Side-chain replacements in a nanobody designed against Turicibacter ferredoxin

The target was ferredoxin from Turicibacter.

Target sequence: MSTRYQECVDECLACMKACNFCFNACLIDDHMEPFAHCIHLTKDCADICSFVAKALSSQTNFKNQLCQVCAEICRVCSVECMKHAHTYQHCLRCAQACESCAIACDKVLEVY

Starting nanobody, numbered sequentially along the chain: EVQLVESGGGLVQAGGSLRLSCVASGITFGNNMMAWYRQPPGNERDWVATIVGELTGYADSVKGRFTVSRDNAKNTLYLQMNSLEPEDTATYYCWDVESEIWGQGTLVTVSS

Folding the sequences together gives this model.
Amino acid sequence: MSTRYQECVDECLACMKACNFCFNACLIDDHMEPFAHCIHLTKDCADICSFVAKALSSQTNFKNQLCQVCAEICRVCSVECMKHAHTYQHCLRCAQACESCAIACDKVLEVY
Amino acid sequence: EVQLVESGGGLVQAGGSLRLSCVASGITFGNNMMAWYRQPPGNERDWVATIVGELTGYADSVKGRFTVSRDNAKNTLYLQMNSLEPEDTATYYCWDVESEIWGQGTLVTVSS
Repeated sequence: MSTRYQECVDECLACMKACNFCFNACLIDDHMEPFAHCIHLTKDCADICSFVAKALSSQTNFKNQLCQVCAEICRVCSVECMKHAHTYQHCLRCAQACESCAIACDKVLEVY
Repeated sequence: EVQLVESGGGLVQAGGSLRLSCVASGITFGNNMMAWYRQPPGNERDWVATIVGELTGYADSVKGRFTVSRDNAKNTLYLQMNSLEPEDTATYYCWDVESEIWGQGTLVTVSS
């Protein structure tokens, strides 16, 4: 597996972990209403990142479609997390991880 | 080394418009995530807007009045501020999310 695919796998795994941590932190906050969109998007982002990491590691025939969707979901998630990033460190780290993952997915797409 | 320099601030009457610029060096613009924050006098720094790729997000207090954009060829981030209100008075900062580097800020004063 090429270095670019391995980097994408690594970034997807890091993003999955950051999104799951942020998901749980937002969910247990006593004032969940401001985080409703963040909760939904971090869950979706963690799920797609986990799937893409698995699929790329097993040399999927659908890498272009999966990386495109993953990058799009990661960007939407990162913008939502930025709404809270100035106050909540887990949101900032999630936004950063989503940005890095989206960039790594873009690099896989550019090769083809 | 990453450097961010904001400009375009000044005194404007309520209802007026300003366009802020943030010129970046040491980073390559593209799909990277950048944000605008503001610090009203005597208050904490508040999130204003984020851009990642072509996706944008805004604080509720500025939605519909402010537009974030960038020119990747000029390594410049913009904030177009319309229908300014006295409550928009603040020092405005650009932020590179990955490096966590702030600019020095540009003061916007909105008079009634």

All structures and binding effects described here, however plausible, were computed rather than measured.

1. The first round applied T50N+L55I+E98G+E100Q to the starting design, the initial baseline. Binder T50 had rested on target M82, and L55 on target R75, V76 and V79. Binder E98 had lain near the like-charged target E99, while E100 formed a salt bridge to target R93 and a hydrogen bond to Q96. The variant was predicted to bind more loosely and was dropped. N50 gained a hydrogen bond to the target V79 backbone and I55 kept leucine's partners, but G98 and Q100 only grazed the target. Losing the salt bridge may have contributed.

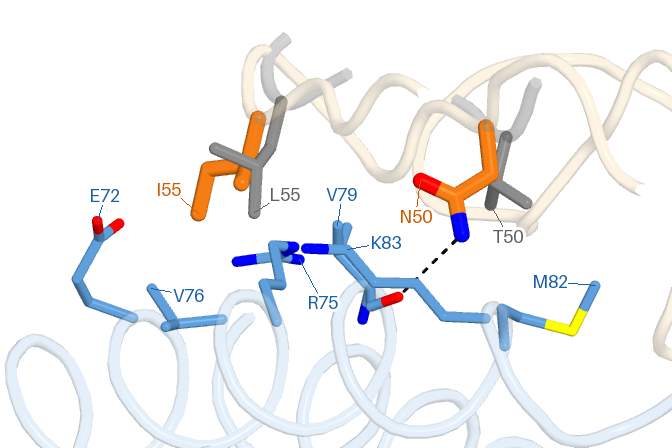
L55I and T50N near target R75, V76, V79 and M82, with old side chains in gray, new ones in orange and target residues in blue. These views use one predicted model apiece and draw its polar contacts as dashes; a bond that most other predictions lack is treated as absent in the text.

2. In N31L+L55N, the binder's N31 had been hydrogen-bonded to target D106, and its L55 had covered target R75, V76 and V79. Built from the baseline, this variant was the weaker binder in the model. Both new residues made only glancing contact. Leucine's side chain cannot hydrogen-bond to aspartate, and asparagine suits valines poorly, so either replacement could have been responsible.

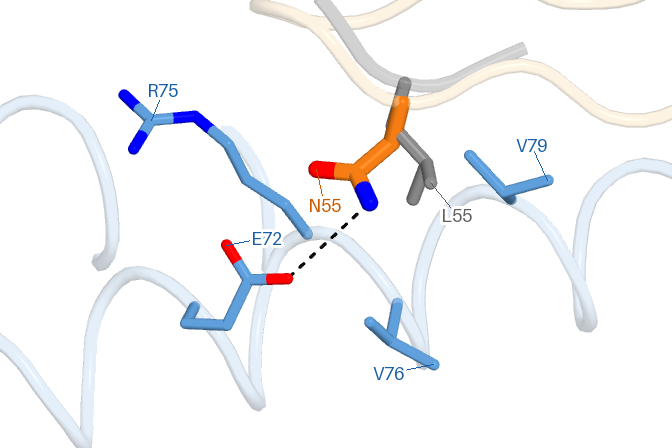
L55N with target E72, R75, V76 and V79.

3. E98Y replaced the binder glutamate beside target E99. If adopted, it was expected to hold the target about equally tightly, and the baseline stood. Y98 merely brushed target Q96, E99 and S100, suggesting that removing the like charge achieved little without a new interaction.

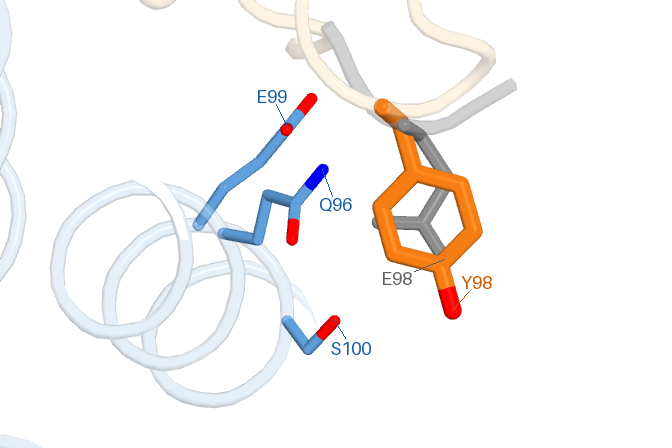
E98Y with target Q96, E99 and S100.

4. N31A+N32D altered two CDR1 residues, of which N31 had bonded to target D106 and N32 had skimmed target E99. Predicted binding went down. A31 lost the hydrogen bond, while D32 formed a salt bridge with target R75 and a backbone hydrogen bond to E99, but also pressed its negative charge against that glutamate. The costs apparently outweighed the gains.

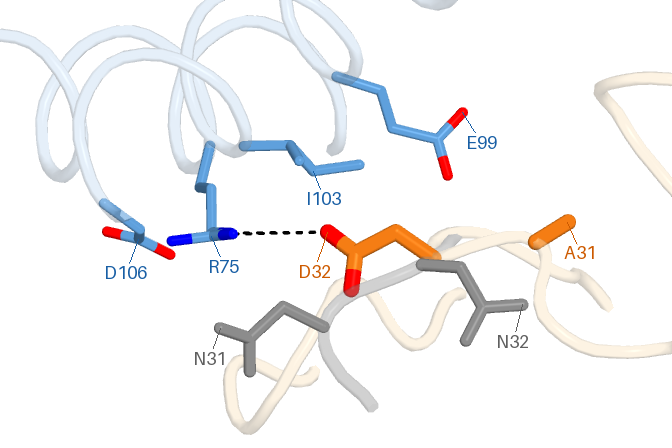
N32D and N31A with target R75, E99, I103 and D106.

5. M33L+V97P changed two binder residues that lay against target M82. M33 had also touched target S78, A95 and E99, and their backbones had bonded to target E99 and Q96, respectively. The variant was predicted to bind more tightly and became the baseline. L33 and P97 kept the M82 contacts and backbone bonds, and binder T50 now reached target V79, although binder E100 lost its bond to Q96. Less flexible side chains may have helped, but neither replacement was isolated.

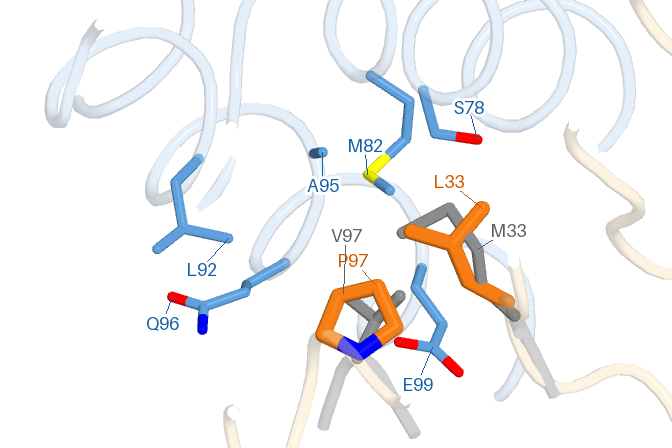
M33L and V97P with target S78, M82, A95, Q96 and E99.

6. N31M+L33V replaced the binder's hydrogen-bonding partner for target D106 and the leucine touching target M82, A95 and E99. Relative to the baseline, this was computed to be a much weaker binder. M31 lay against target I103 and D106 without the bond, and V33 retained only E99. Valine was probably too short to reach the hydrophobic patch, though both losses may have counted.

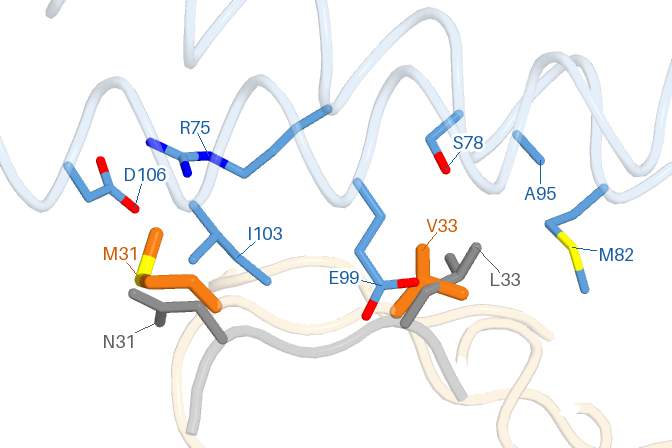
L33V and N31M with target M82, A95, E99, I103 and D106.

7. W95V replaced a CDR3 tryptophan that rested on target M82, A85 and L92. With it, the target was expected to be held far more weakly. V95 made no lasting contact, and binder W102 lost its contact with target H86. The small side chain presumably left the hydrophobic surface uncovered and disturbed neighboring packing.

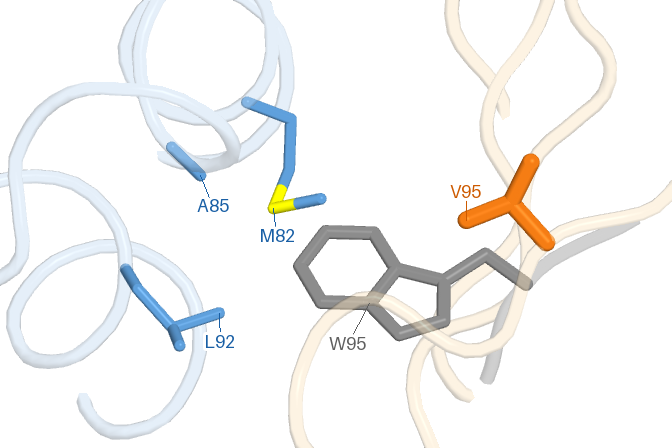
W95V with target M82, A85 and L92.

8. N31K changed only the CDR1 asparagine bonded to target D106. Predicted binding went up, and the replacement entered the baseline. K31 formed a salt bridge with D106 and a hydrogen bond to the target V111 backbone, while binder W95 gained contact with target H86. The long, positive side chain evidently gained more from the aspartate than it lost by approaching target R75.

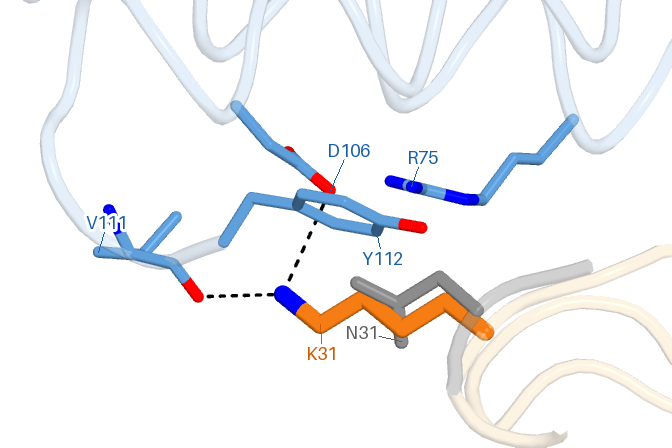
N31K with target R75, D106, V111 and Y112.

9. In L33G+T50Y, binder L33 had contacted target S78, M82, A95 and E99, and binder T50 had contacted target V79 and M82. The pair was predicted to bind far more loosely. G33 kept only its backbone bond to E99. Y50 retained threonine's partners and hydrogen-bonded to S78, but this seemingly could not make up for the missing leucine.

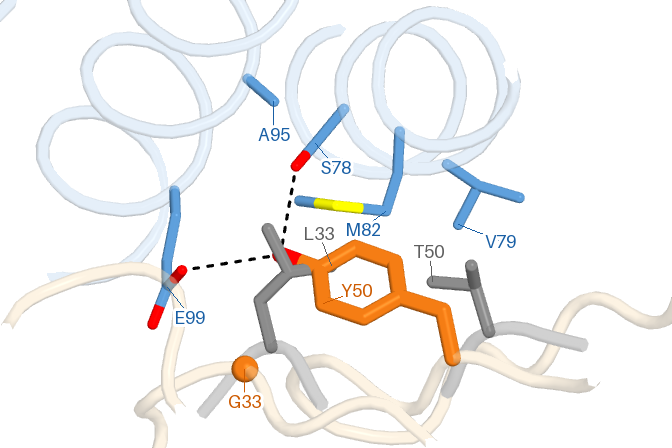
T50Y and L33G with target S78, V79, M82, A95 and E99.

10. T56I+E98Q combined a CDR2 position lacking stable target contact with the binder glutamate near target E99. The resulting variant was the stronger binder in the prediction and became the baseline. I56 remained off the interface, whereas Q98 lay against target Q96 and hydrogen-bonded to E99 and S100. Exchanging repulsion for hydrogen bonds, which tyrosine had not formed, was the likeliest explanation, although T56I could have contributed.

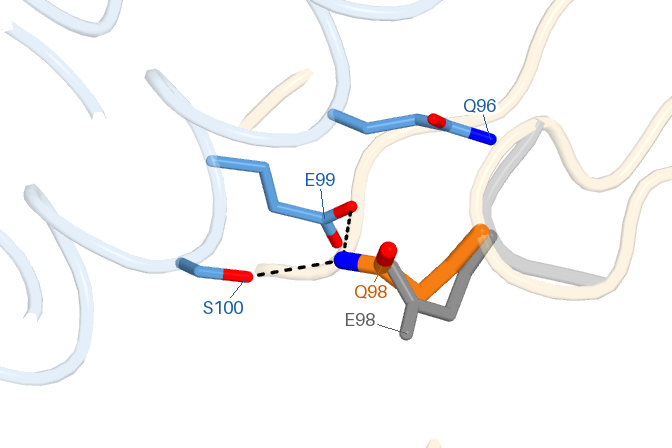
E98Q with target Q96, E99 and S100.

11. T28R+F29L+N32R+P97V changed three CDR1 residues and restored the CDR3 valine. Binder T28 and F29 had made no persistent contact, N32 had grazed target E99, and P97 had touched target M82 and bonded to Q96 through its backbone. The target was expected to be held more tightly, and all four were carried forward. The new residues behaved much like the old. Binder L33 regained target S78, a contact lost in round 10, while other contacts lapsed. The contacts did not explain the improvement.

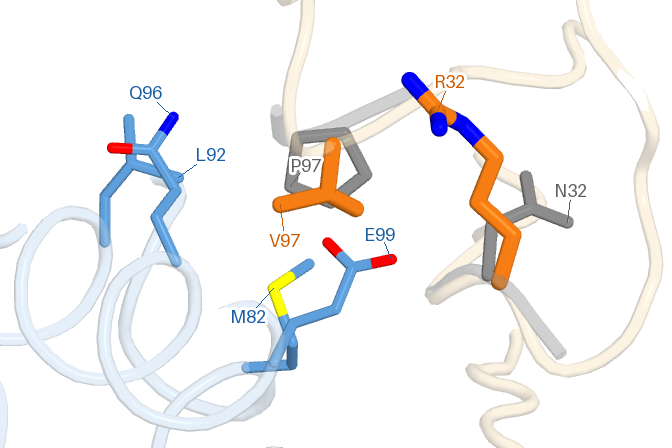
P97V and N32R with target M82, L92, Q96 and E99.

12. In V52L+G53A+S99N+E100D, binder V52 had rested on target R75, G53 had skimmed it, S99 had lacked stable contact, and E100 had engaged target R93 and Q96. Modelled binding fell sharply. L52 additionally reached target E99, and A53 and N99 changed little, but D100 lost both partners, probably because aspartate is shorter. The salt bridge from binder K31 to target D106 also disappeared, a plausible further cost.

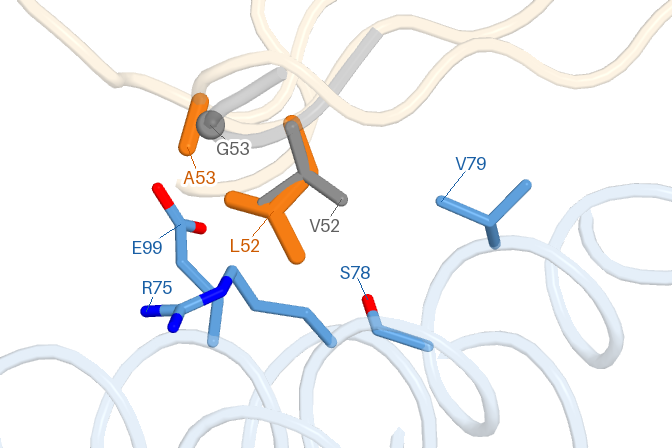
V52L and G53A with target R75, S78, V79 and E99.

13. L33N+T50S+I56V+E100D affected the binder's L33 and T50, both against target M82, the non-contacting I56, and E100, the partner of target R93 and Q96. This variant was predicted to bind far more loosely. N33 hydrogen-bonded to target S78 but lost A95, S50 lost target V79, and neither V56 nor D100 engaged the target. Binder Q98 also lost hydrogen bonds. Poorer hydrophobic coverage and the missing salt bridge may both have mattered.

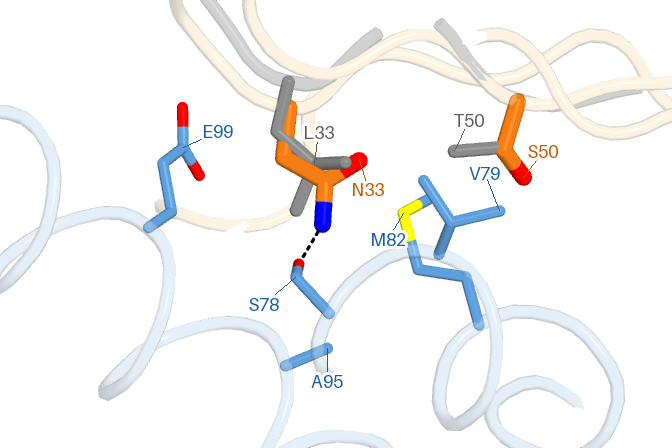
L33N and T50S with target S78, V79, M82, A95 and E99.

14. L33Y+Q98R replaced the binder leucine spanning target S78, M82, A95 and E99, and the glutamine bonded to target Q96, E99 and S100. The variant was modelled as much weaker than the baseline. Y33 lost A95, and R98 traded the hydrogen bonds for a salt bridge to E99, while binder K31 lost its bridge to target D106. The bulkier residues may have shifted the binder.

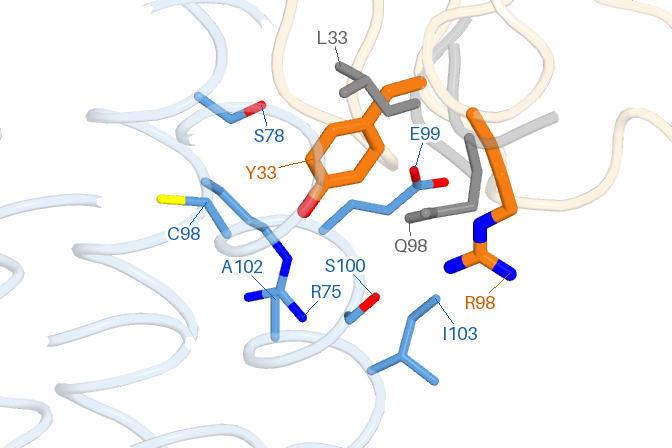
L33Y and Q98R with target S78, E99 and S100.

15. I56V+E100P changed the binder's non-contacting I56 and the glutamate paired with target R93 and Q96. Its adoption was expected to weaken the hold on the target, and the baseline stood. Neither new residue made lasting contact. The lost salt bridge and hydrogen bond were the probable cause, although proline might also have strained CDR3.

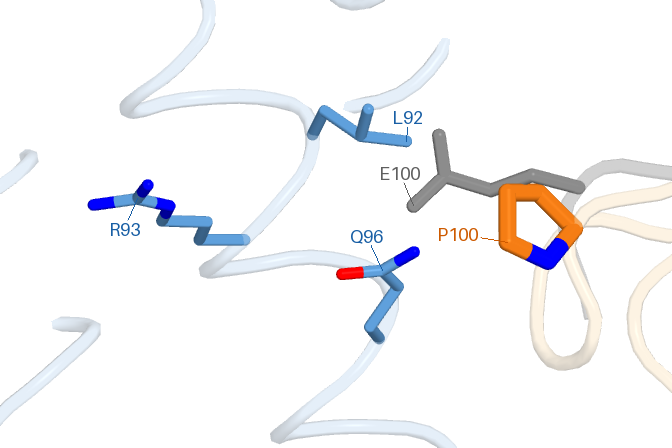
E100P with target L92, R93 and Q96.

16. W95L replaced the binder tryptophan, which now touched target M82 and L92. Predicted binding stayed about level, and tryptophan was retained. L95 only brushed M82, so the contacts did not explain why leucine was tolerated when valine had not been. Its greater length may have preserved local packing, but the baselines also differed.

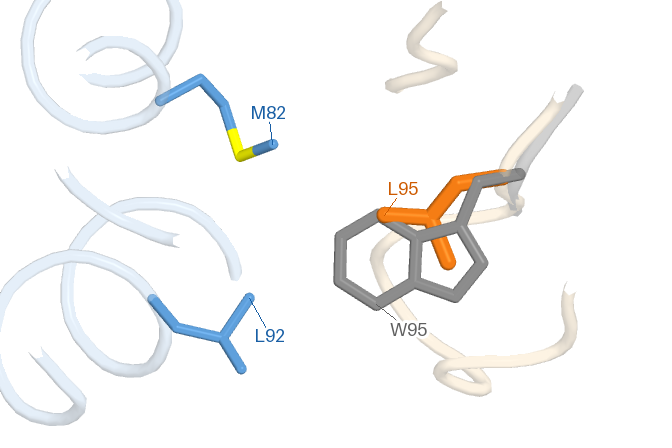
W95L with target M82 and L92.

17. In L33I+V52K+G53F+L55D, binder L33 had lain against target S78, M82, A95 and E99, while V52, G53 and L55 had bordered target R75, with L55 also covering V76 and V79. The variant was predicted to bind far more loosely. The model could not place it reliably, so no new contacts could be assigned. Added charge and bulk may have disrupted the CDR2 surface.

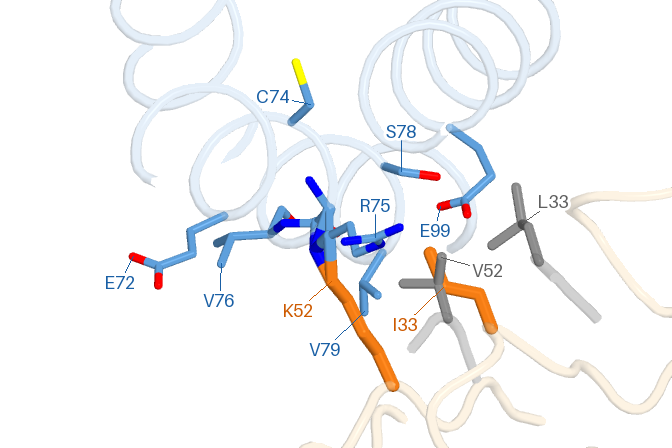
L33I and V52K with target R75, S78, V79 and E99.

The best design was the round 11 baseline, carrying T28R+F29L+N31K+N32R+M33L+T56I+E98Q. It had a confidently modelled interface and was predicted to bind far better than the start.

Final sequence: EVQLVESGGGLVQAGGSLRLSCVASGIRLGKRLMAWYRQPPGNERDWVATIVGELIGYADSVKGRFTVSRDNAKNTLYLQMNSLEPEDTATYYCWDVQSEIWGQGTLVTVSS

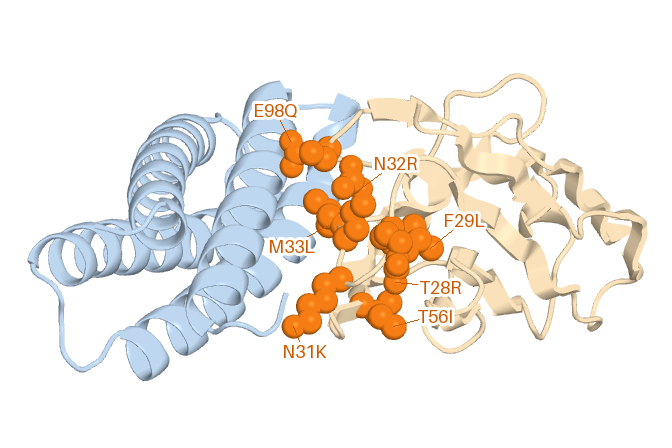
The final complex, with the target in pale blue, the binder in pale orange and side chains differing from the start as orange spheres.

The predictions favored hydrophobic coverage of the helical surface around target M82. Binder L33, T50, W95 and V97 met that methionine, V52 and L55 covered the stretch from target R75 to V79, and framework Y37 and W47 met target H86 and K83. Leucine appeared to suit position 33, since all its replacements fared much worse, though always alongside other changes. Position 95 accepted tryptophan or leucine, and position 97 valine or proline.

Around this core, the predictions favored polar side chains with sufficient reach: lysine at binder position 31 for target D106, glutamine at 98 for target Q96, E99 and S100, and glutamate at 100 for target R93. They argued against valine at 95 and, less directly, against nonpolar residues at 31, polar residues at 55, acidic residues beside target E99, and shortening or neutralizing binder E100.